Changing a minibinder against DsrE

Our target is the sulfur reduction protein DsrE from Sulfobacillus.

Target sequence: MANLAIVLLSGQDNPSRASAGLHVAKRIYDARVENGIDAVEVFLFTEGLKVLGETDSDLRQLIQDLVDAGILVGGCTNQLNSWNLADQAKSAGVRAEFARDAFSRYARDGYTVLTF

Starting binder sequence: SMIEAMIATMEEMKKRIEAKMKKYEELKKKEGGKDTPEVQALKEELRKMLRSLLKYNQSFSSYLIDTGQYNEENRAEAKKYNDFIEEMLRRLQ

Folding the sequences together gives this model.
Amino acid sequence: MANLAIVLLSGQDNPSRASAGLHVAKRIYDARVENGIDAVEVFLFTEGLKVLGETDSDLRQLIQDLVDAGILVGGCTNQLNSWNLADQAKSAGVRAEFARDAFSRYARDGYTVLTF
Amino acid sequence: SMIEAMIATMEEMKKRIEAKMKKYEELKKKEGGKDTPEVQALKEELRKMLRSLLKYNQSFSSYLIDTGQYNEENRAEAKKYNDFIEEMLRRLQ
Repeated sequence: MANLAIVLLSGQDNPSRASAGLHVAKRIYDARVENGIDAVEVFLFTEGLKVLGETDSDLRQLIQDLVDAGILVGGCTNQLNSWNLADQAKSAGVRAEFARDAFSRYARDGYTVLTF
Repeated sequence: SMIEAMIATMEEMKKRIEAKMKKYEELKKKEGGKDTPEVQALKEELRKMLRSLLKYNQSFSSYLIDTGQYNEENRAEAKKYNDFIEEMLRRLQ
């Protein structure tokens, strides 16, 4: 069984790429059984994490759709704290994790990492 | 173990949702498929129960990650409850 991590680096700096990453994450998750995917995770980093602080944003809603579908969505602890987004992450159901720990876990546990 | 306790909790939550879903479907049938205020109240209660299970399952996955136990077997347990939630939300449409 294969494991995938979608690392979202883009946000409003490249909305087309950010949107593609979030949509692809959902579509891979929905088809996971027929495609032999065991885990799908999303990790918000840099410009992708800043989306979490937006209101009335299509990208922000796509993040919430992933969480509401039961996809494990994480965000960099240091950036959440530096940008005062920790409470918003908790409210949204976005898991705080140090990027070094998340990325090391992906490497250790054989995740294929796709960046957007 | 903590994993067994968390799974037992989610299984109890699932059983409560299944029982309430049965009541919702019986009431909706009794009301001729109409979304009466009573049917809507049950529907909203079920949505809240499903949200609670979703949040608990997210906590389960976080616990597994934090303790180095987020392996294929334990991910399959988390997936079971996510799939259940997805199916129940479809039936509540």

Every structure here is a model of binder and target together, and every outcome is a prediction from those models, not a measurement.

We begin with S59A, A76N and E86Q in the binder, and this variant ranks far better than the starting design. Positions 59 and 76 make no steady contact with the target before or after. Glu86, in the binder's third helix, sits near the target's Asp30, a like charge. Neutral Gln86 instead hydrogen bonds to the backbone of the target's Asp68 and Ala69 and rests against Ala69. Meanwhile, the binder's Ser62 gains a hydrogen bond to the target's Arg95, and the binder's Asn82 shifts its backbone partner from Gly70 to Ala69. Trading repulsion for hydrogen bonding is a plausible explanation, although the changes arrive together. All three are carried forward.

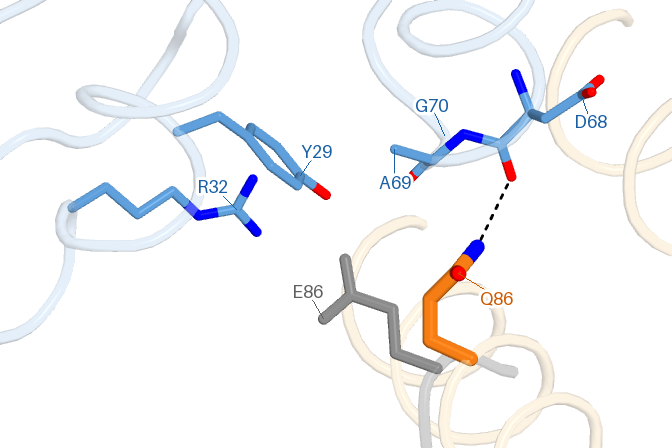
E86Q, with the old side chain in gray, the new one in orange, and the target's Tyr29, Arg32, Asp68, Ala69 and Gly70 in blue. Throughout, dashed lines are the polar contacts of just the one model drawn; a bond that most other predictions lack is treated as absent in the text.

Next comes N82Y, which scores far below the best design so far. The binder's Asn82, in the third helix, hydrogen bonds to the target's Tyr29 and the backbone of Ala69. With tyrosine here, the model finds no reliable placement for the binder. A large ring probably cannot stand in for that compact amide, so we keep asparagine.

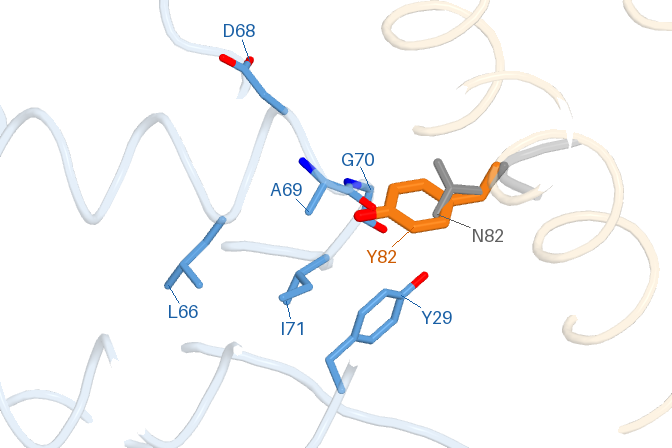
N82Y laid onto the earlier design's pose, with the target's Tyr29, Asp68, Ala69 and Gly70.

The calculation favors S61Q, and this variant becomes the best design so far. Both serine and glutamine at this spot in the binder's second helix only graze the target's Leu72, and the binder's Gln58 actually loses a hydrogen bond to the backbone of the target's Val67. The contacts do not explain the gain.

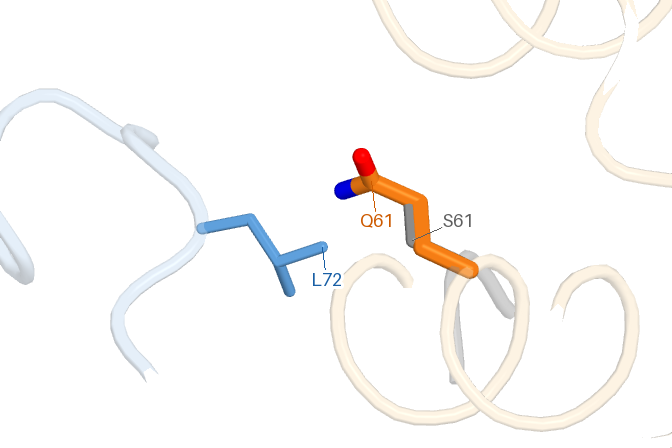
S61Q beside the target's Leu72.

With R51K, D66E and E72R together, the variant ranks about level with the best design so far. Position 51 has no steady contact either way, and the binder's Glu66 keeps the salt bridge that Asp66 makes with the target's Arg95. In the third helix, Arg72 replaces a glutamate uncomfortably near the target's Asp38 and lies against that residue and Met1. However, the binder's Lys79 loses its salt bridge and backbone hydrogen bond to Asp38. Gains and losses may cancel, and none of the changes is kept.

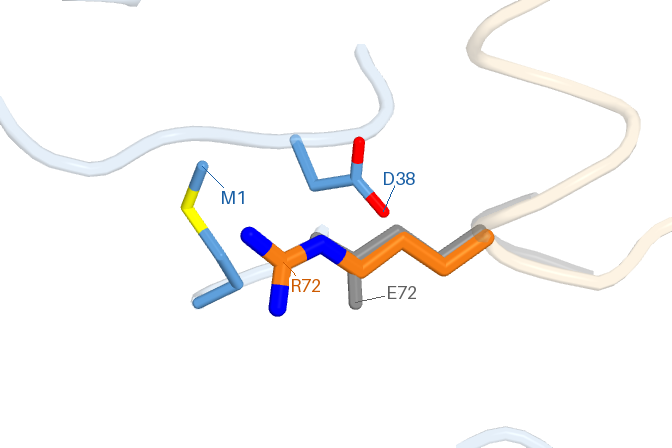
E72R with the target's Met1 and Asp38.

Now take R51E, S62N and I65V, all in the second helix, a combination that is strongly disfavored. Position 51 still has no steady partner. The binder's Asn62 touches the target's Arg95 but lacks serine's hydrogen bond to it, while Val65 meets the target's Arg95 and Arg105 with one carbon less than isoleucine. The binder's Lys79 also leaves the target's Asp38 for Arg32. A looser fit around Arg95 may be the cost, though we cannot single out one change. We drop the set.

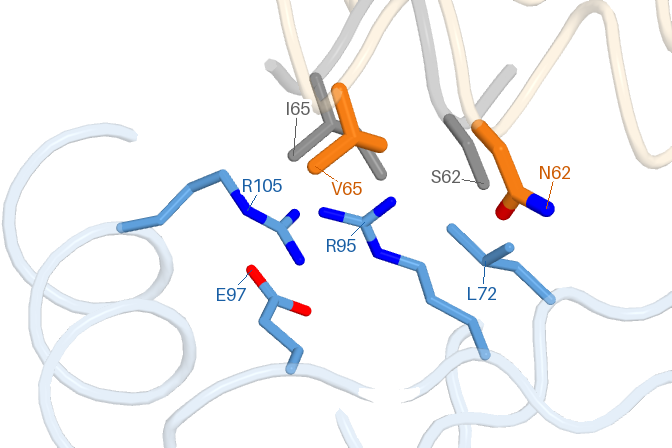
I65V and S62N with the target's Leu72, Arg95, Glu97 and Arg105.

The pair L54K and E72T ranks far worse than the best design so far. Leu54, in the binder's second helix, packs against the target's Asp68. You might expect lysine to pair with that acid, but it hardly reaches it. Thr72 does hydrogen bond to the target's Asp38, yet the binder's Lys79 lets go of Asp38 and its Asn82 loses the bond to the target's Tyr29. Those losses seem to outweigh the new bond, and neither change stays.

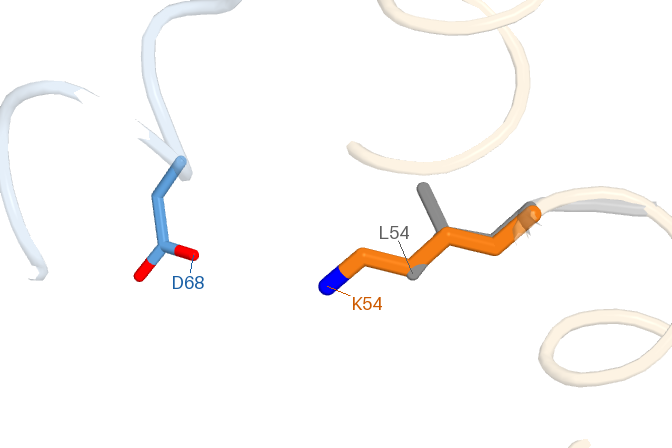
L54K near the target's Asp68, with the old binder laid onto the new pose.

Combining Y70L with Q86M gives a variant that scores far below the best design so far. Tyr70, in the loop between the binder's second and third helices, rests on the target's Leu72, whereas leucine merely brushes the target's Glu41. Met86 still touches the target's Ala69, but it has no amide to bond with the backbone there. Nearby contacts rearrange too, with the binder's Arg75 trading its salt bridge to the target's Asp38 for a hydrogen bond to Tyr111. Either change could be costly, and we keep neither.

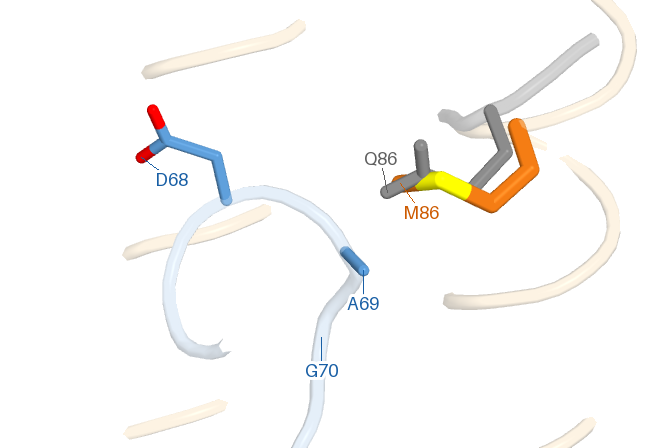
Q86M with the target's Asp68, Ala69 and Gly70.

For M2E, the calculation shows essentially no preference. This position in the binder's first helix has no steady contact with the target as methionine or glutamate, which fits that result. Methionine stays.

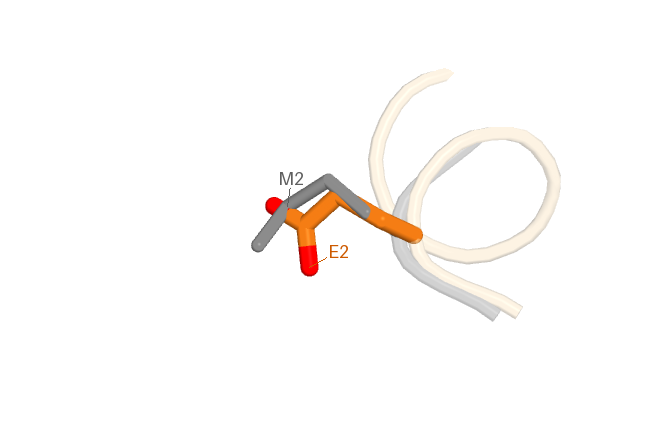
M2E, with no target residue close enough to be drawn.

Our next variant carries Q61M, K79R and Q86R, and it ranks far worse. Met61 makes only glancing contact, now with the target's Gly70. The binder's Arg79 preserves lysine's bonds to the target's Asp38 but presses against the positive Arg32. Arg86 gains a salt bridge to the target's Asp30, while giving up glutamine's backbone hydrogen bonds and approaching the target's Lys26 and Arg32. So a new salt bridge can come with unfriendly neighbors, and crowded positive charge may be the trouble here. The best design so far stands.

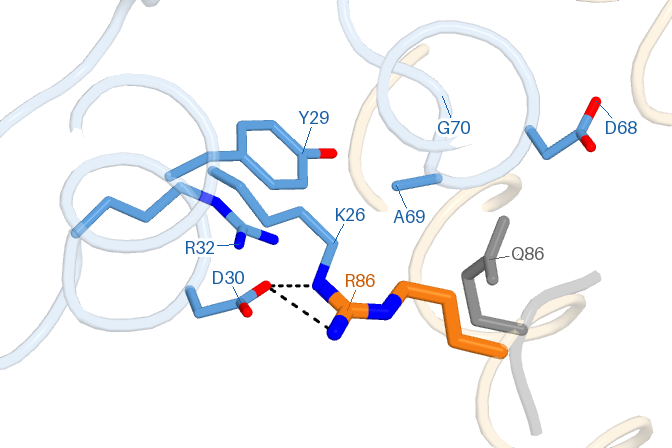
Q86R with the target's Lys26, Asp30, Arg32, Asp68 and Ala69.

K23R with N82L is heavily disfavored by the calculation. The binding arrangement becomes too uncertain to read contacts from. The binder's Lys23, in the first helix, has no steady contact to lose, so suspicion falls on Leu82. It is close to asparagine in size but cannot hydrogen bond to the target's Tyr29 or Ala69. Both changes are set aside.

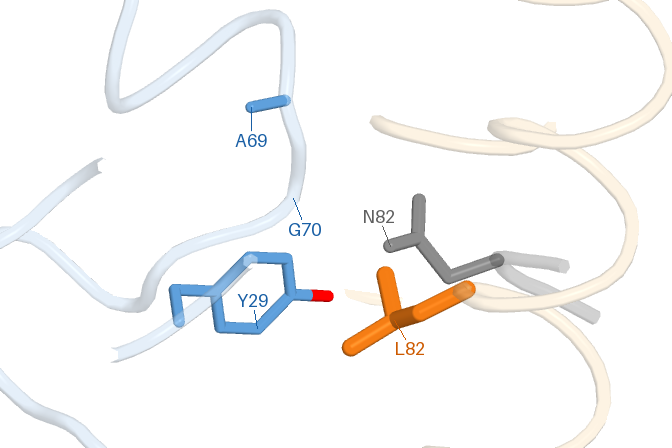
N82L with the target's Tyr29, Ala69 and Gly70.

Then we have Q58E, I65F and Q86M, which together score far below the best design so far. Again, no dependable complex emerges, so we reason from what is replaced. The binder's Gln58 only skims the target's Val67 and Gly93. Its Ile65 fits against the target's Arg95 and Arg105, where a phenyl ring may be too bulky, and methionine removes the hydrogen bonding amide at 86. We cannot separate these effects, and nothing is carried forward.

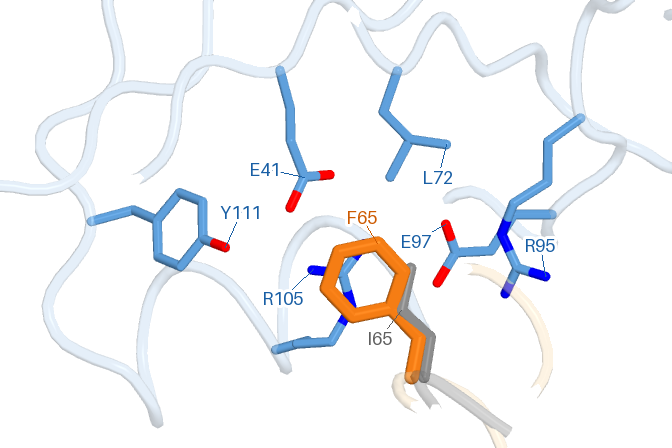
I65F laid onto the earlier design's pose, with the target's Leu72, Arg95, Glu97 and Arg105.

A variant with K79I and N82D also ranks far worse. The model cannot settle on how it docks. Isoleucine cannot make the bonds that the binder's Lys79 forms with the target's Asp38. Aspartate keeps asparagine's shape at 82, but it adds a charge and lacks the hydrogen that a backbone carbonyl could accept. That may suit the target's Ala69 poorly, and we leave both positions as they were.

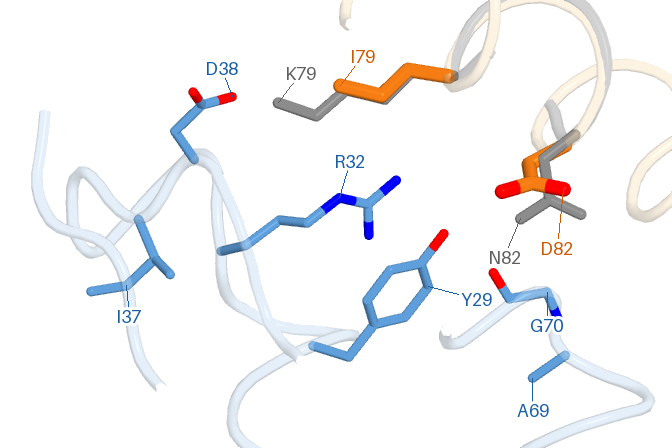
N82D and K79I laid onto the earlier design's pose, with the target's Tyr29, Arg32, Asp38 and Ala69.

On its own, Y70L is strongly disfavored. The binder's loop loses its packing on the target's Leu72, and leucine finds no steady replacement. The binder's Arg75 also loses its salt bridge to the target's Asp38, and its Lys79 loses the backbone hydrogen bond there. Tyrosine may therefore help position the neighboring helix, and it stays. This change alone could account for the earlier result with Q86M, leaving methionine's own effect open.

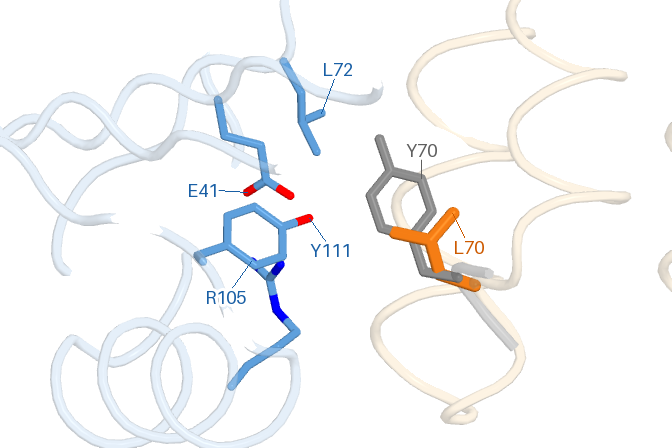
Y70L with the target's Glu41, Leu72, Arg105 and Tyr111.

The single change D66E scores far below the best design so far. At this position in the binder's second helix, both acids form a salt bridge with the target's Arg95, so the contacts offer no explanation. Recall that the same change, alongside R51K and E72R, ranked about level. Its cost appears to depend on the surrounding sequence. We keep aspartate.

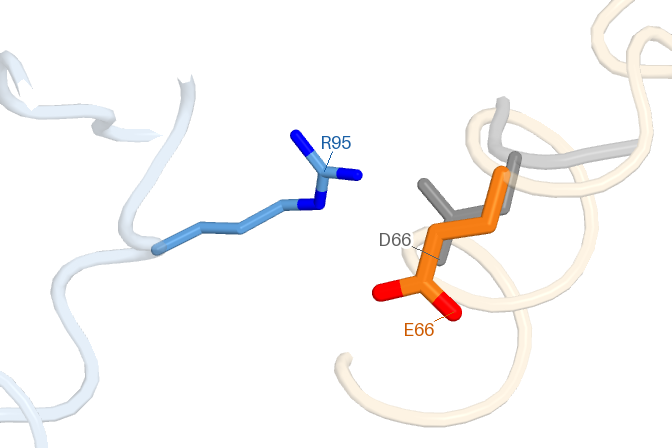
D66E beside the target's Arg95.

Together, Y70K, R75N and N82L rank far worse. No trustworthy placement is found for this variant. It removes the binder's ring that rests on the target's Leu72, the arginine that pairs with the target's Asp38 and packs against Ala39, and the amide that bonds to the target's Tyr29 and Ala69. Any of those losses could matter, and all three changes are discarded.

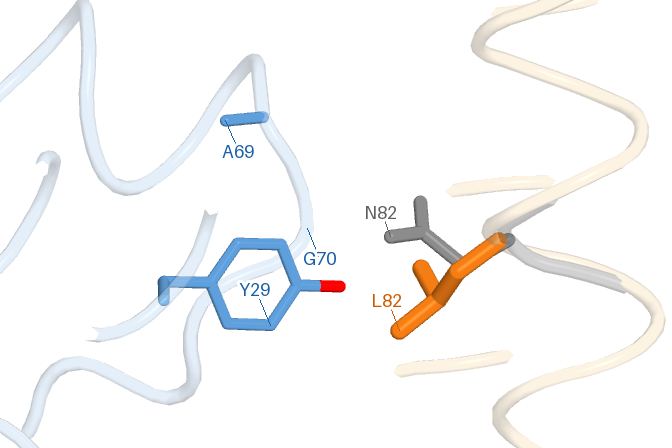
N82L laid onto the earlier design's pose, with the target's Tyr29, Ala69 and Gly70.

K55R with E72P scores above the best design so far and takes its place. In the binder's second helix, Lys55 scarcely meets the target's Ser91, while arginine hydrogen bonds to its backbone and lies against the target's Gly93. Pro72 only grazes the target's Asp38, but it removes the like charge beside it. Either change may contribute. Notice that the binder's Lys79 loses its bonds to Asp38 here too, so those are apparently dispensable in this setting.

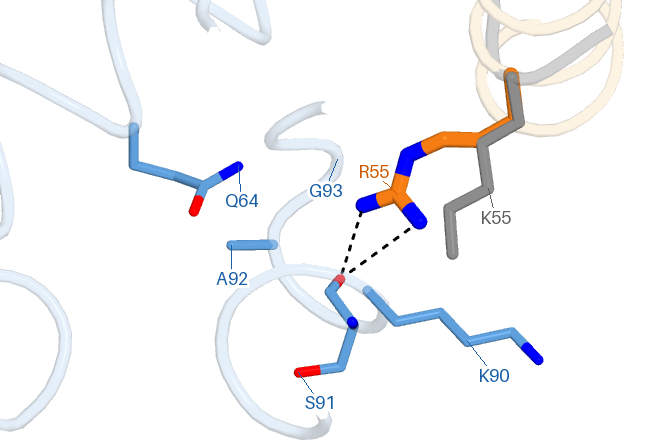
K55R with the target's Gln64, Lys90, Ser91, Ala92 and Gly93.

Adding Y70F and Q86R to that design is strongly disfavored by the calculation. The binder's Phe70 retains the packing on the target's Leu72. Arg86 again exchanges backbone hydrogen bonds for a salt bridge to the target's Asp30, close to the positive Lys26 and Arg32. The binder's Asn82 slips from the target's Tyr29 and Ala69 to Gly70, and a new salt bridge from the binder's Arg51 to the target's Asp68 does not make up the difference. Arg86 is the likelier cause, though losing tyrosine's hydroxyl may matter too. Neither change is kept.

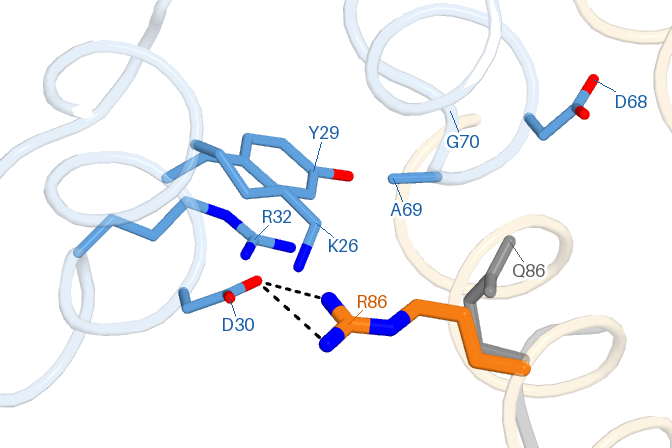
Q86R with the target's Lys26, Tyr29, Asp30, Arg32, Asp68 and Ala69.

The best design overall therefore carries K55R, S59A, S61Q, E72P, A76N and E86Q. It ranks far better than the start, and its interface is predicted with confidence.

Final binder sequence: SMIEAMIATMEEMKKRIEAKMKKYEELKKKEGGKDTPEVQALKEELRKMLRSLLRYNQAFQSYLIDTGQYNPENRNEAKKYNDFIQEMLRRLQ

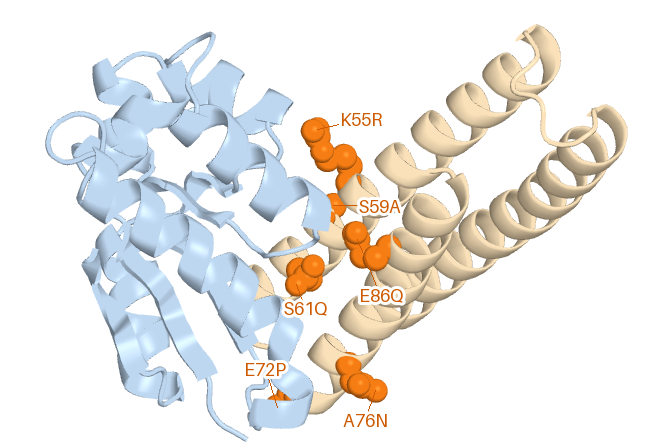
The final complex, with the target in pale blue, the binder in pale orange, and side chains that differ from the start as orange spheres.

So what does this target want? Around its Tyr29, Asp68 and Ala69, the predictions favor neutral amides on the binder's third helix, Asn82 and Gln86, which can bond to exposed backbone. Around its Arg95 and Arg105, they favor keeping the binder's small hydroxyl at Ser62, branched side chain at Ile65 and short acid at Asp66. The binder's Tyr70 supplies a ring for the target's Leu72, and its Leu54 packs on Asp68. The preferred design also has Arg55 reaching the backbone of the target's Ser91, Arg75 pairing with the target's Asp38, and Asp83 pairing with the target's Arg32, though none of these is tested alone.

As for what to avoid, the clearest predicted penalties come from tyrosine at binder position 82, leucine at 70 and, depending on context, glutamate at 66. With less certainty, because the changes come in groups, the predictions argue against other replacements at 82, resizing Ile65, an acid at 72 and either charge at 86, where the target presents positive and negative side chains close together.